The starting design was a 69-residue minibinder that set three helices and a short loop against a helical face of its target, a four-helix bundle copper-binding protein from Rikenellaceae. Every structure and binding outcome described here was computed, and none was measured.

Target sequence: MIMEDNILSLLNSIYECQSACKYCFNACLEEERIDMMRRCIKRTVECAEICEHTASSLAYTGDFTHEVLSICIKACEECAAECRKHNHLHCMECAKSCSECAEACHDYMDEYRKIA

Starting design: FDDELLRRFVRWLNSDDDDPEEYDELFREVRRQFRELLREDDDDDDDDDDERAASRFMRRLIRLARAAA

This is the structural model for those sequences.
């Protein structure tokens, strides 16, 4: 089913974003100036948490698909925006992954509405 | 290790305090505790272990933040 493949692809994108946030969090703790990473640390924790709940909700029933994806998009965009303020490789990679996840969520919501 | 250290870290995350010299020891100890979590899970250099350690640390930070609320 093409619909089932779309959900699996979206879940993979969300998991990849979650992994990028965890990696960035780890890298922030290794920085010489942890104090400069305060907002990145907060955003990566928030984003990873929201990604996990979004994936769980979609995988179980999907009854709140629009709501959970809307929140996930916002969290990923906020995390990406904060990470872009820093020139560290881990921040730039996290911003890229979060932006790609937000796009995947947005595209899935558009496709979901056409089918529903 | 001691949740009091992590509670101080959570308070710092939520603070406006911009004096980083007062927090140098806090950051050093948080980094040390995180590295100990990495070693507790395994003595292998596996990227999966790093992700697992991050998840554990993030969850502990969130729990301590809820308790302070």

On the binder's first helix, F9, W12 and L13 covered target L29, I34, D35, R38, I41 and K42, and the following loop offered backbone hydrogen bonds to target R38. The second helix rested F27 on target I34 and D35, and F34 on target N26 and L29. The third laid F57, M58, L61 and I62 across a largely greasy patch around target F25 and V45. All substitutions were made in the binder, each time on the running best, initially this starting design.

The first design combined F34->Y and E51->L. F34 had lain against target N26 and L29, while E51, on the third helix, had touched target S19 and K22 and hydrogen-bonded to S19. The pair ranked about level with the start and was not kept. Y34 added a hydrogen bond to N26, and L51 traded its bond for contact with target Y23, but binder F9 slipped off L29. Gains and losses may have cancelled.

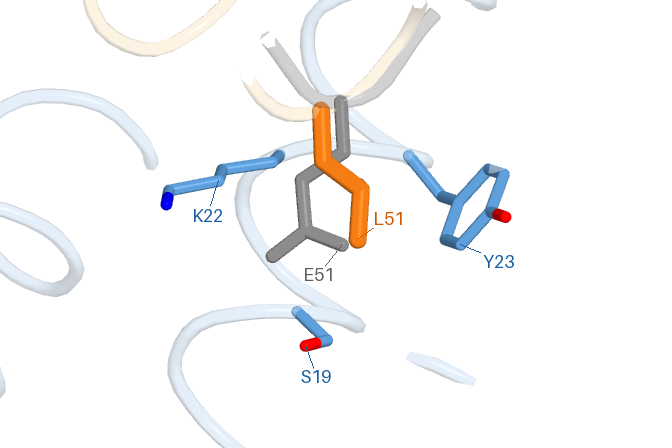
E51->L beside target S19, K22 and Y23, with the old side chain gray, the new one orange and target residues blue. Each close-up shows one of several predicted models, with close polar atoms joined by dashes; the text follows the consensus of the predictions, so the two can differ.

Next came A54->Q and R59->Y, both on the third helix. A54 had sat against target K22, and R59 had formed a salt bridge with target E52. This design underperformed in silico, and no reliable pose emerged. Crowding at the alanine's site or loss of the charge pair could have been responsible.

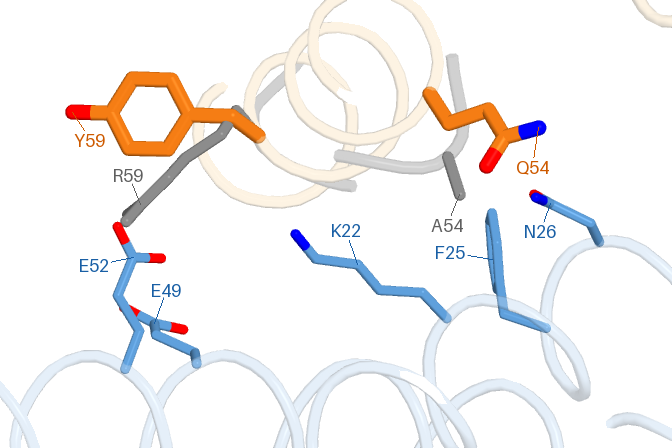
A54->Q and R59->Y near target K22, F25, N26, E49 and E52.

L13->S was paired with A54->S. The leucine had nestled among target R38, I41 and K42, and the alanine against K22. The design ranked far lower, with no dependable placement. Arginine and lysine have long hydrocarbon stems that a leucine can cover, so shrinking it to a polar serine plausibly removed useful packing, although the two substitutions were not separated.

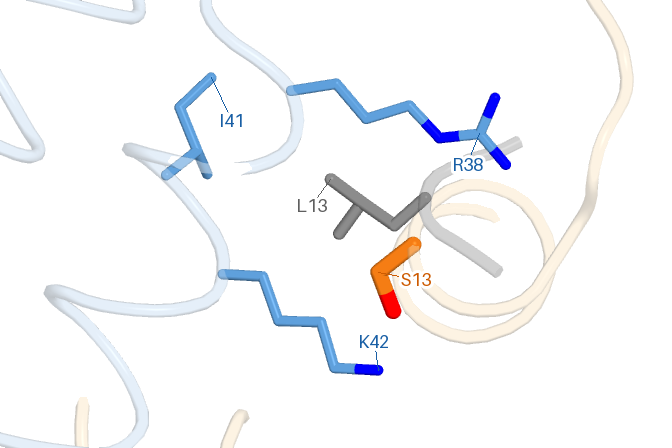
L13->S with target R38, I41 and K42.

F9->S and E51->R replaced a ring resting on target L29 and a glutamate touching target S19 and K22. Together they were predicted to diminish binding sharply, and the pose became uncertain. Serine may have left L29 exposed, and arginine would have brought positive charge close to K22.

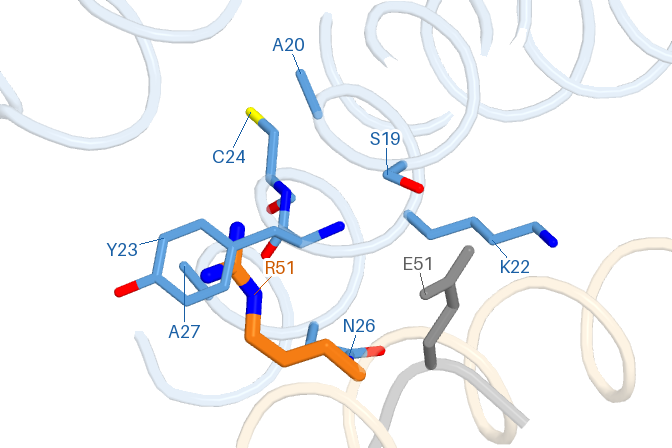
E51->R laid onto the earlier design's pose, among target residues including S19, K22 and Y23.

Another design carried F34->M and L61->Q, where F34 had covered target N26 and L29 and L61 had leaned on target F25. It underperformed badly in silico and gave no trustworthy complex. Either exchanging a flat ring for a flexible chain or placing a polar amide against F25 might have weakened the hydrophobic contact.

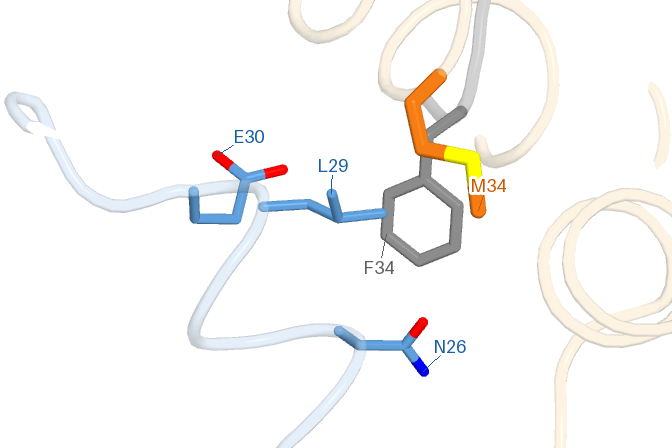
F34->M beside target N26, L29 and E30.

W12->Y and M58->Y altered two well-connected residues. W12 had spanned target I34, D35 and R38, and M58 had reached among target K22, F25, V45 and A48. The result ranked far below the running best, without a credible pose. Tyrosine offers less surface than tryptophan and cannot bend like methionine, so it may have fitted poorly at either site.

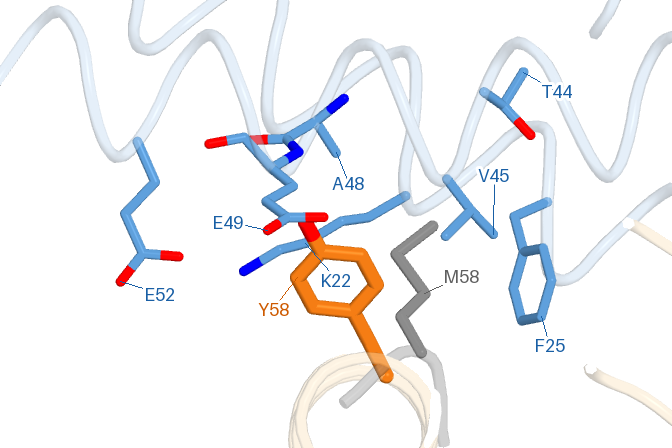
M58->Y surrounded by target residues including K22, F25, V45 and A48.

P20->L and S55->Y followed. P20, at the start of the second helix, had touched target D35, and S55 had hydrogen-bonded to target K22. Predicted binding was essentially unchanged, so the start remained the running best. L20 still met D35, while Y55 lay on K22 and target A48 and hydrogen-bonded to target E49. Binder D50, however, lost its backbone bond to target N26. Both sites seemed to have room for larger residues, with no net benefit.

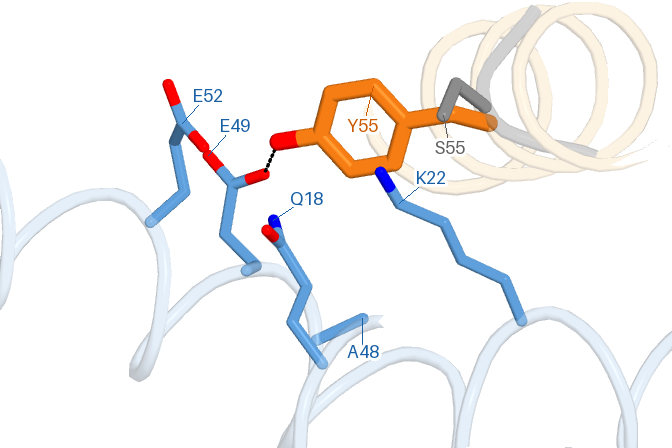
S55->Y near target Q18, K22, A48, E49 and E52.

L13->N came with E51->D, changing the leucine on target R38, I41 and K42 and the glutamate bonded to target S19. This design ranked much lower and could not be placed with confidence. Asparagine is about leucine's size but polar, suggesting that position 13 needed greasiness as well as bulk. The shorter aspartate may also have fallen short of S19.

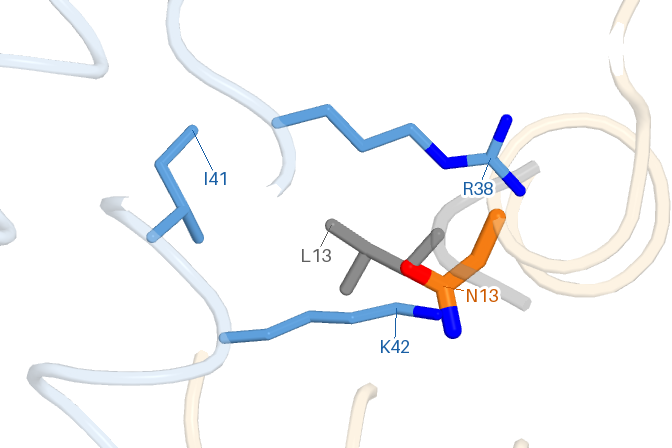
L13->N with target R38, I41 and K42.

D50->I and E51->L exchanged neighbouring acids on the third helix. D50 had hydrogen-bonded to target N26 through its backbone, and E51 had met target S19 and K22. The pair was predicted to boost binding and became the running best. I50 settled on target Y23 and N26, and L51 on S19, K22 and Y23. Binder D47 also reached Y23, while binder L13 drew away from target R38. Covering the tyrosine ring with nonpolar side chains probably helped, though L51 had brought no gain in its earlier pairing.

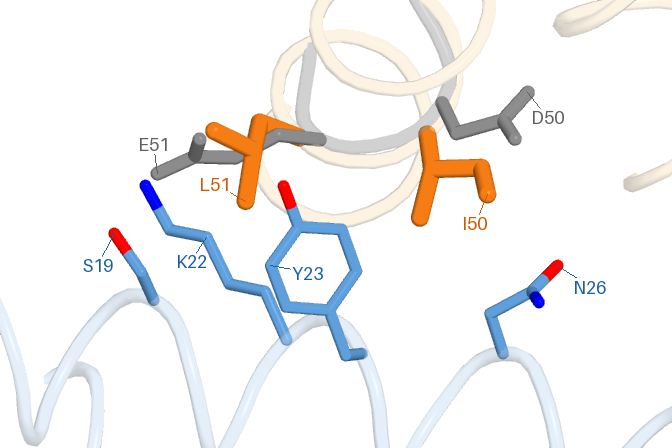
D50->I and E51->L against target S19, K22, Y23 and N26.

On that new background, R31->P was combined with the reversal L51->E. R31, in the second helix, had touched target E30 and hydrogen-bonded to the backbone of target L29 and E31, and L51 had lain on target S19, K22 and Y23. The design ranked lower. P31 touched L29 and target I34 without those hydrogen bonds, and E51 regained its bond to S19, but both it and binder D47 lost Y23. Either loss could have mattered, as could proline's tendency to disrupt a helix.

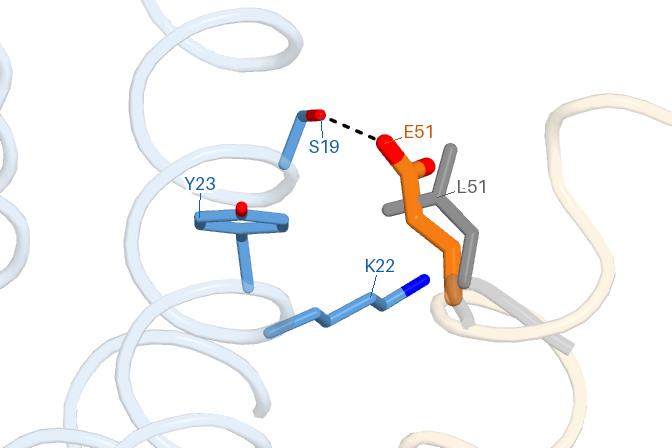
L51->E beside target S19, K22 and Y23.

D17->L and F27->W changed a loop residue whose backbone bonded to target R38 and a ring lying on target I34 and D35. A steep drop in binding was predicted. W27 kept the same partners and binder W12 gained target I41, but L17 made no lasting contact. Aspartate may have shaped the loop or complemented the arginine's charge, although the bulkier W27 could also have hurt.

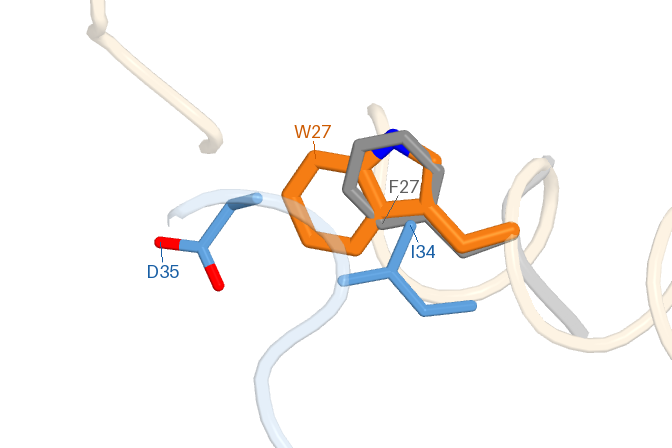
F27->W against target I34 and D35.

P20->Y was tried with A54->S, at sites that had touched target D35 and K22 respectively. The design performed about as well in silico as the running best and was set aside. Y20 reached target R33 as well as D35, and S54 stayed on K22, adding a hydrogen bond to its backbone. Serine's acceptability here, albeit on a different background, pointed to L13->S as the likelier cause of the earlier drop.

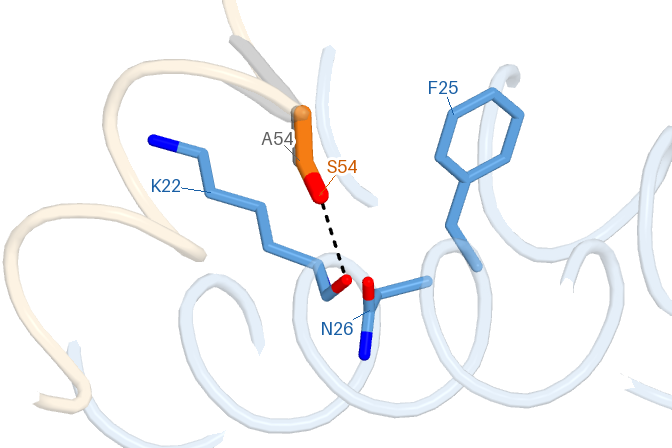
A54->S near target K22, F25 and N26.

F1->M accompanied F34->Y. F1, at the binder's tip, had no persistent target contact, whereas F34 had rested on target N26 and L29. This design outperformed the running best in silico and replaced it. M1 remained out of contact, while Y34 kept the ring's packing and hydrogen-bonded to N26. Binder A54 gained target F25, and binder R31 stopped touching target E30. The hydroxyl was a plausible contributor, but it was not tested alone and had given no gain in the first design.

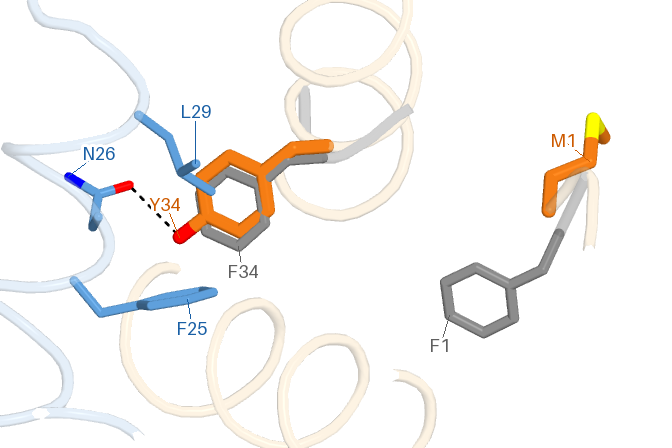
F34->Y and F1->M, shown with target F25, N26 and L29.

L6->I, in the first helix, and D47->E, in the third, replaced residues that had no consistent target contact at this stage. The design ranked higher, and both were carried forward. Neither new residue engaged the target steadily, so contacts did not explain the gain. An effect on the binder's own fold was possible, since glutamate generally suits helices better than aspartate.

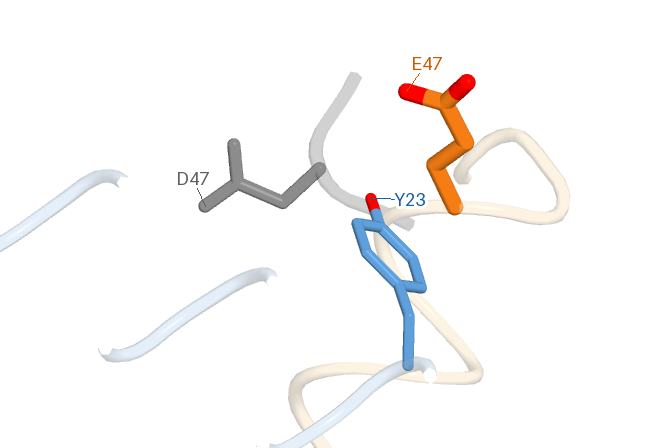
D47->E near target Y23, with the old binder laid onto the new pose.

L38->R and L61->I changed a second-helix leucine that had only grazed target N26 and a third-helix leucine resting on target F25. The ranking hardly moved, and neither was kept. Binder R38 formed a hydrogen bond to N26 and a salt bridge with target E30, while I61 retained F25 and added target V45. Exposed polar pairs often gain little because they must displace water, which may explain why more contact did not help.

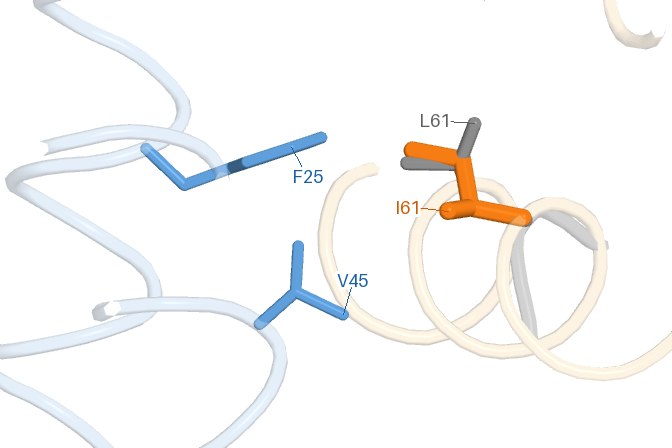
L61->I against target F25 and V45.

L13->E and F57->M replaced the leucine now lying on target I41 and K42 and a third-helix ring covering target F25 and L29. The design underperformed heavily in silico, leaving no convincing pose. Glutamate might have seemed a match for the nearby positive charges, but like serine and asparagine it would have covered I41 poorly. Losing the F57 ring may have contributed too.

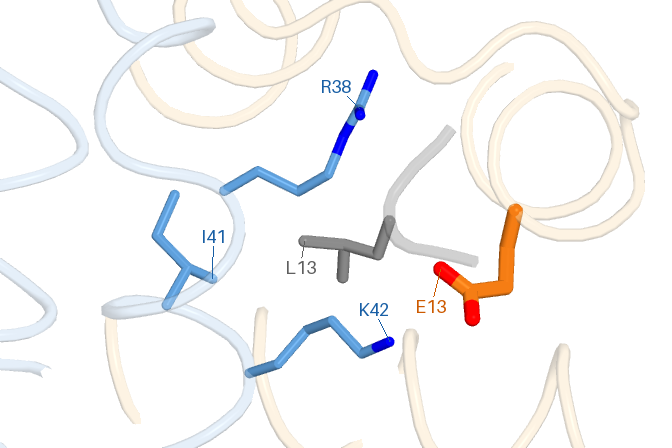
L13->E laid onto the earlier design's pose, with target R38, I41 and K42.

P20->K was joined by Y34->L. P20 had touched target D35, and Y34 had covered target N26 and L29 while hydrogen-bonding to N26. These substitutions were predicted to diminish binding greatly. K20 touched D35 but also brought its positive charge close to target R33, and L34 kept only L29. Binder W12 gained target I41. Repulsion and the loss of N26 were both plausible causes, given that uncharged replacements at 20 had been tolerated.

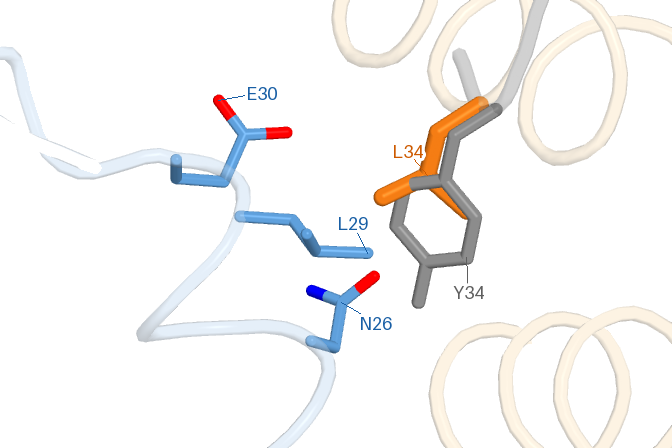
Y34->L beside target N26, L29 and E30.

The best design overall therefore carried F1->M, L6->I, F34->Y, D47->E, D50->I and E51->L. It ranked far higher than the start, with a confidently predicted interface that also included a salt bridge from binder D18 to target R38.

Final design: MDDELIRRFVRWLNSDDDDPEEYDELFREVRRQYRELLREDDDDDDEDDILRAASRFMRRLIRLARAAA

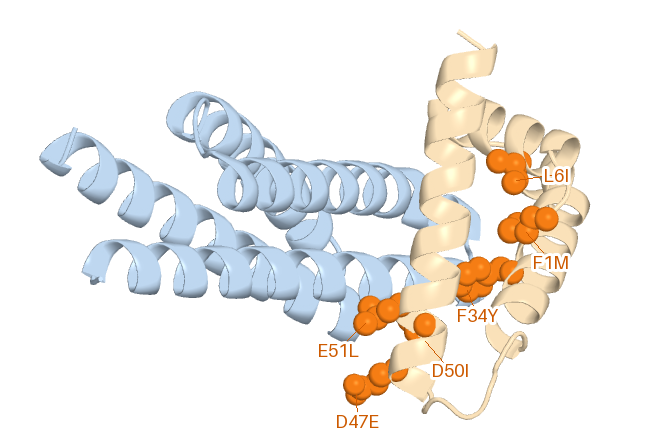
The whole final complex, with the target pale blue, the binder pale orange and side chains that differ from the start as orange spheres.

Since substitutions always came in pairs, the lessons for individual positions remained inferences. The predictions favored broad hydrophobic cover: binder F9, W12, L13 and F27 over target L29, I34 and I41, and binder F57, M58, L61 and I62 around target F25 and V45. They favored nonpolar residues at binder 50 and 51 against target Y23, an aromatic ring at 34, possibly best as a tyrosine bonding to target N26, and a small residue at 54. The leading designs also kept binder R31 bonded to the target backbone and the acidic loop, including D17, beside target R38. Binder positions 20, 38 and 55 tolerated larger side chains without reward. The predictions argued against polar replacements at binder 9, 13 or 61, tyrosine at 12 or 58, losing the ring at 34 or 57, proline at 31, and positive charge beside target K22 or R33.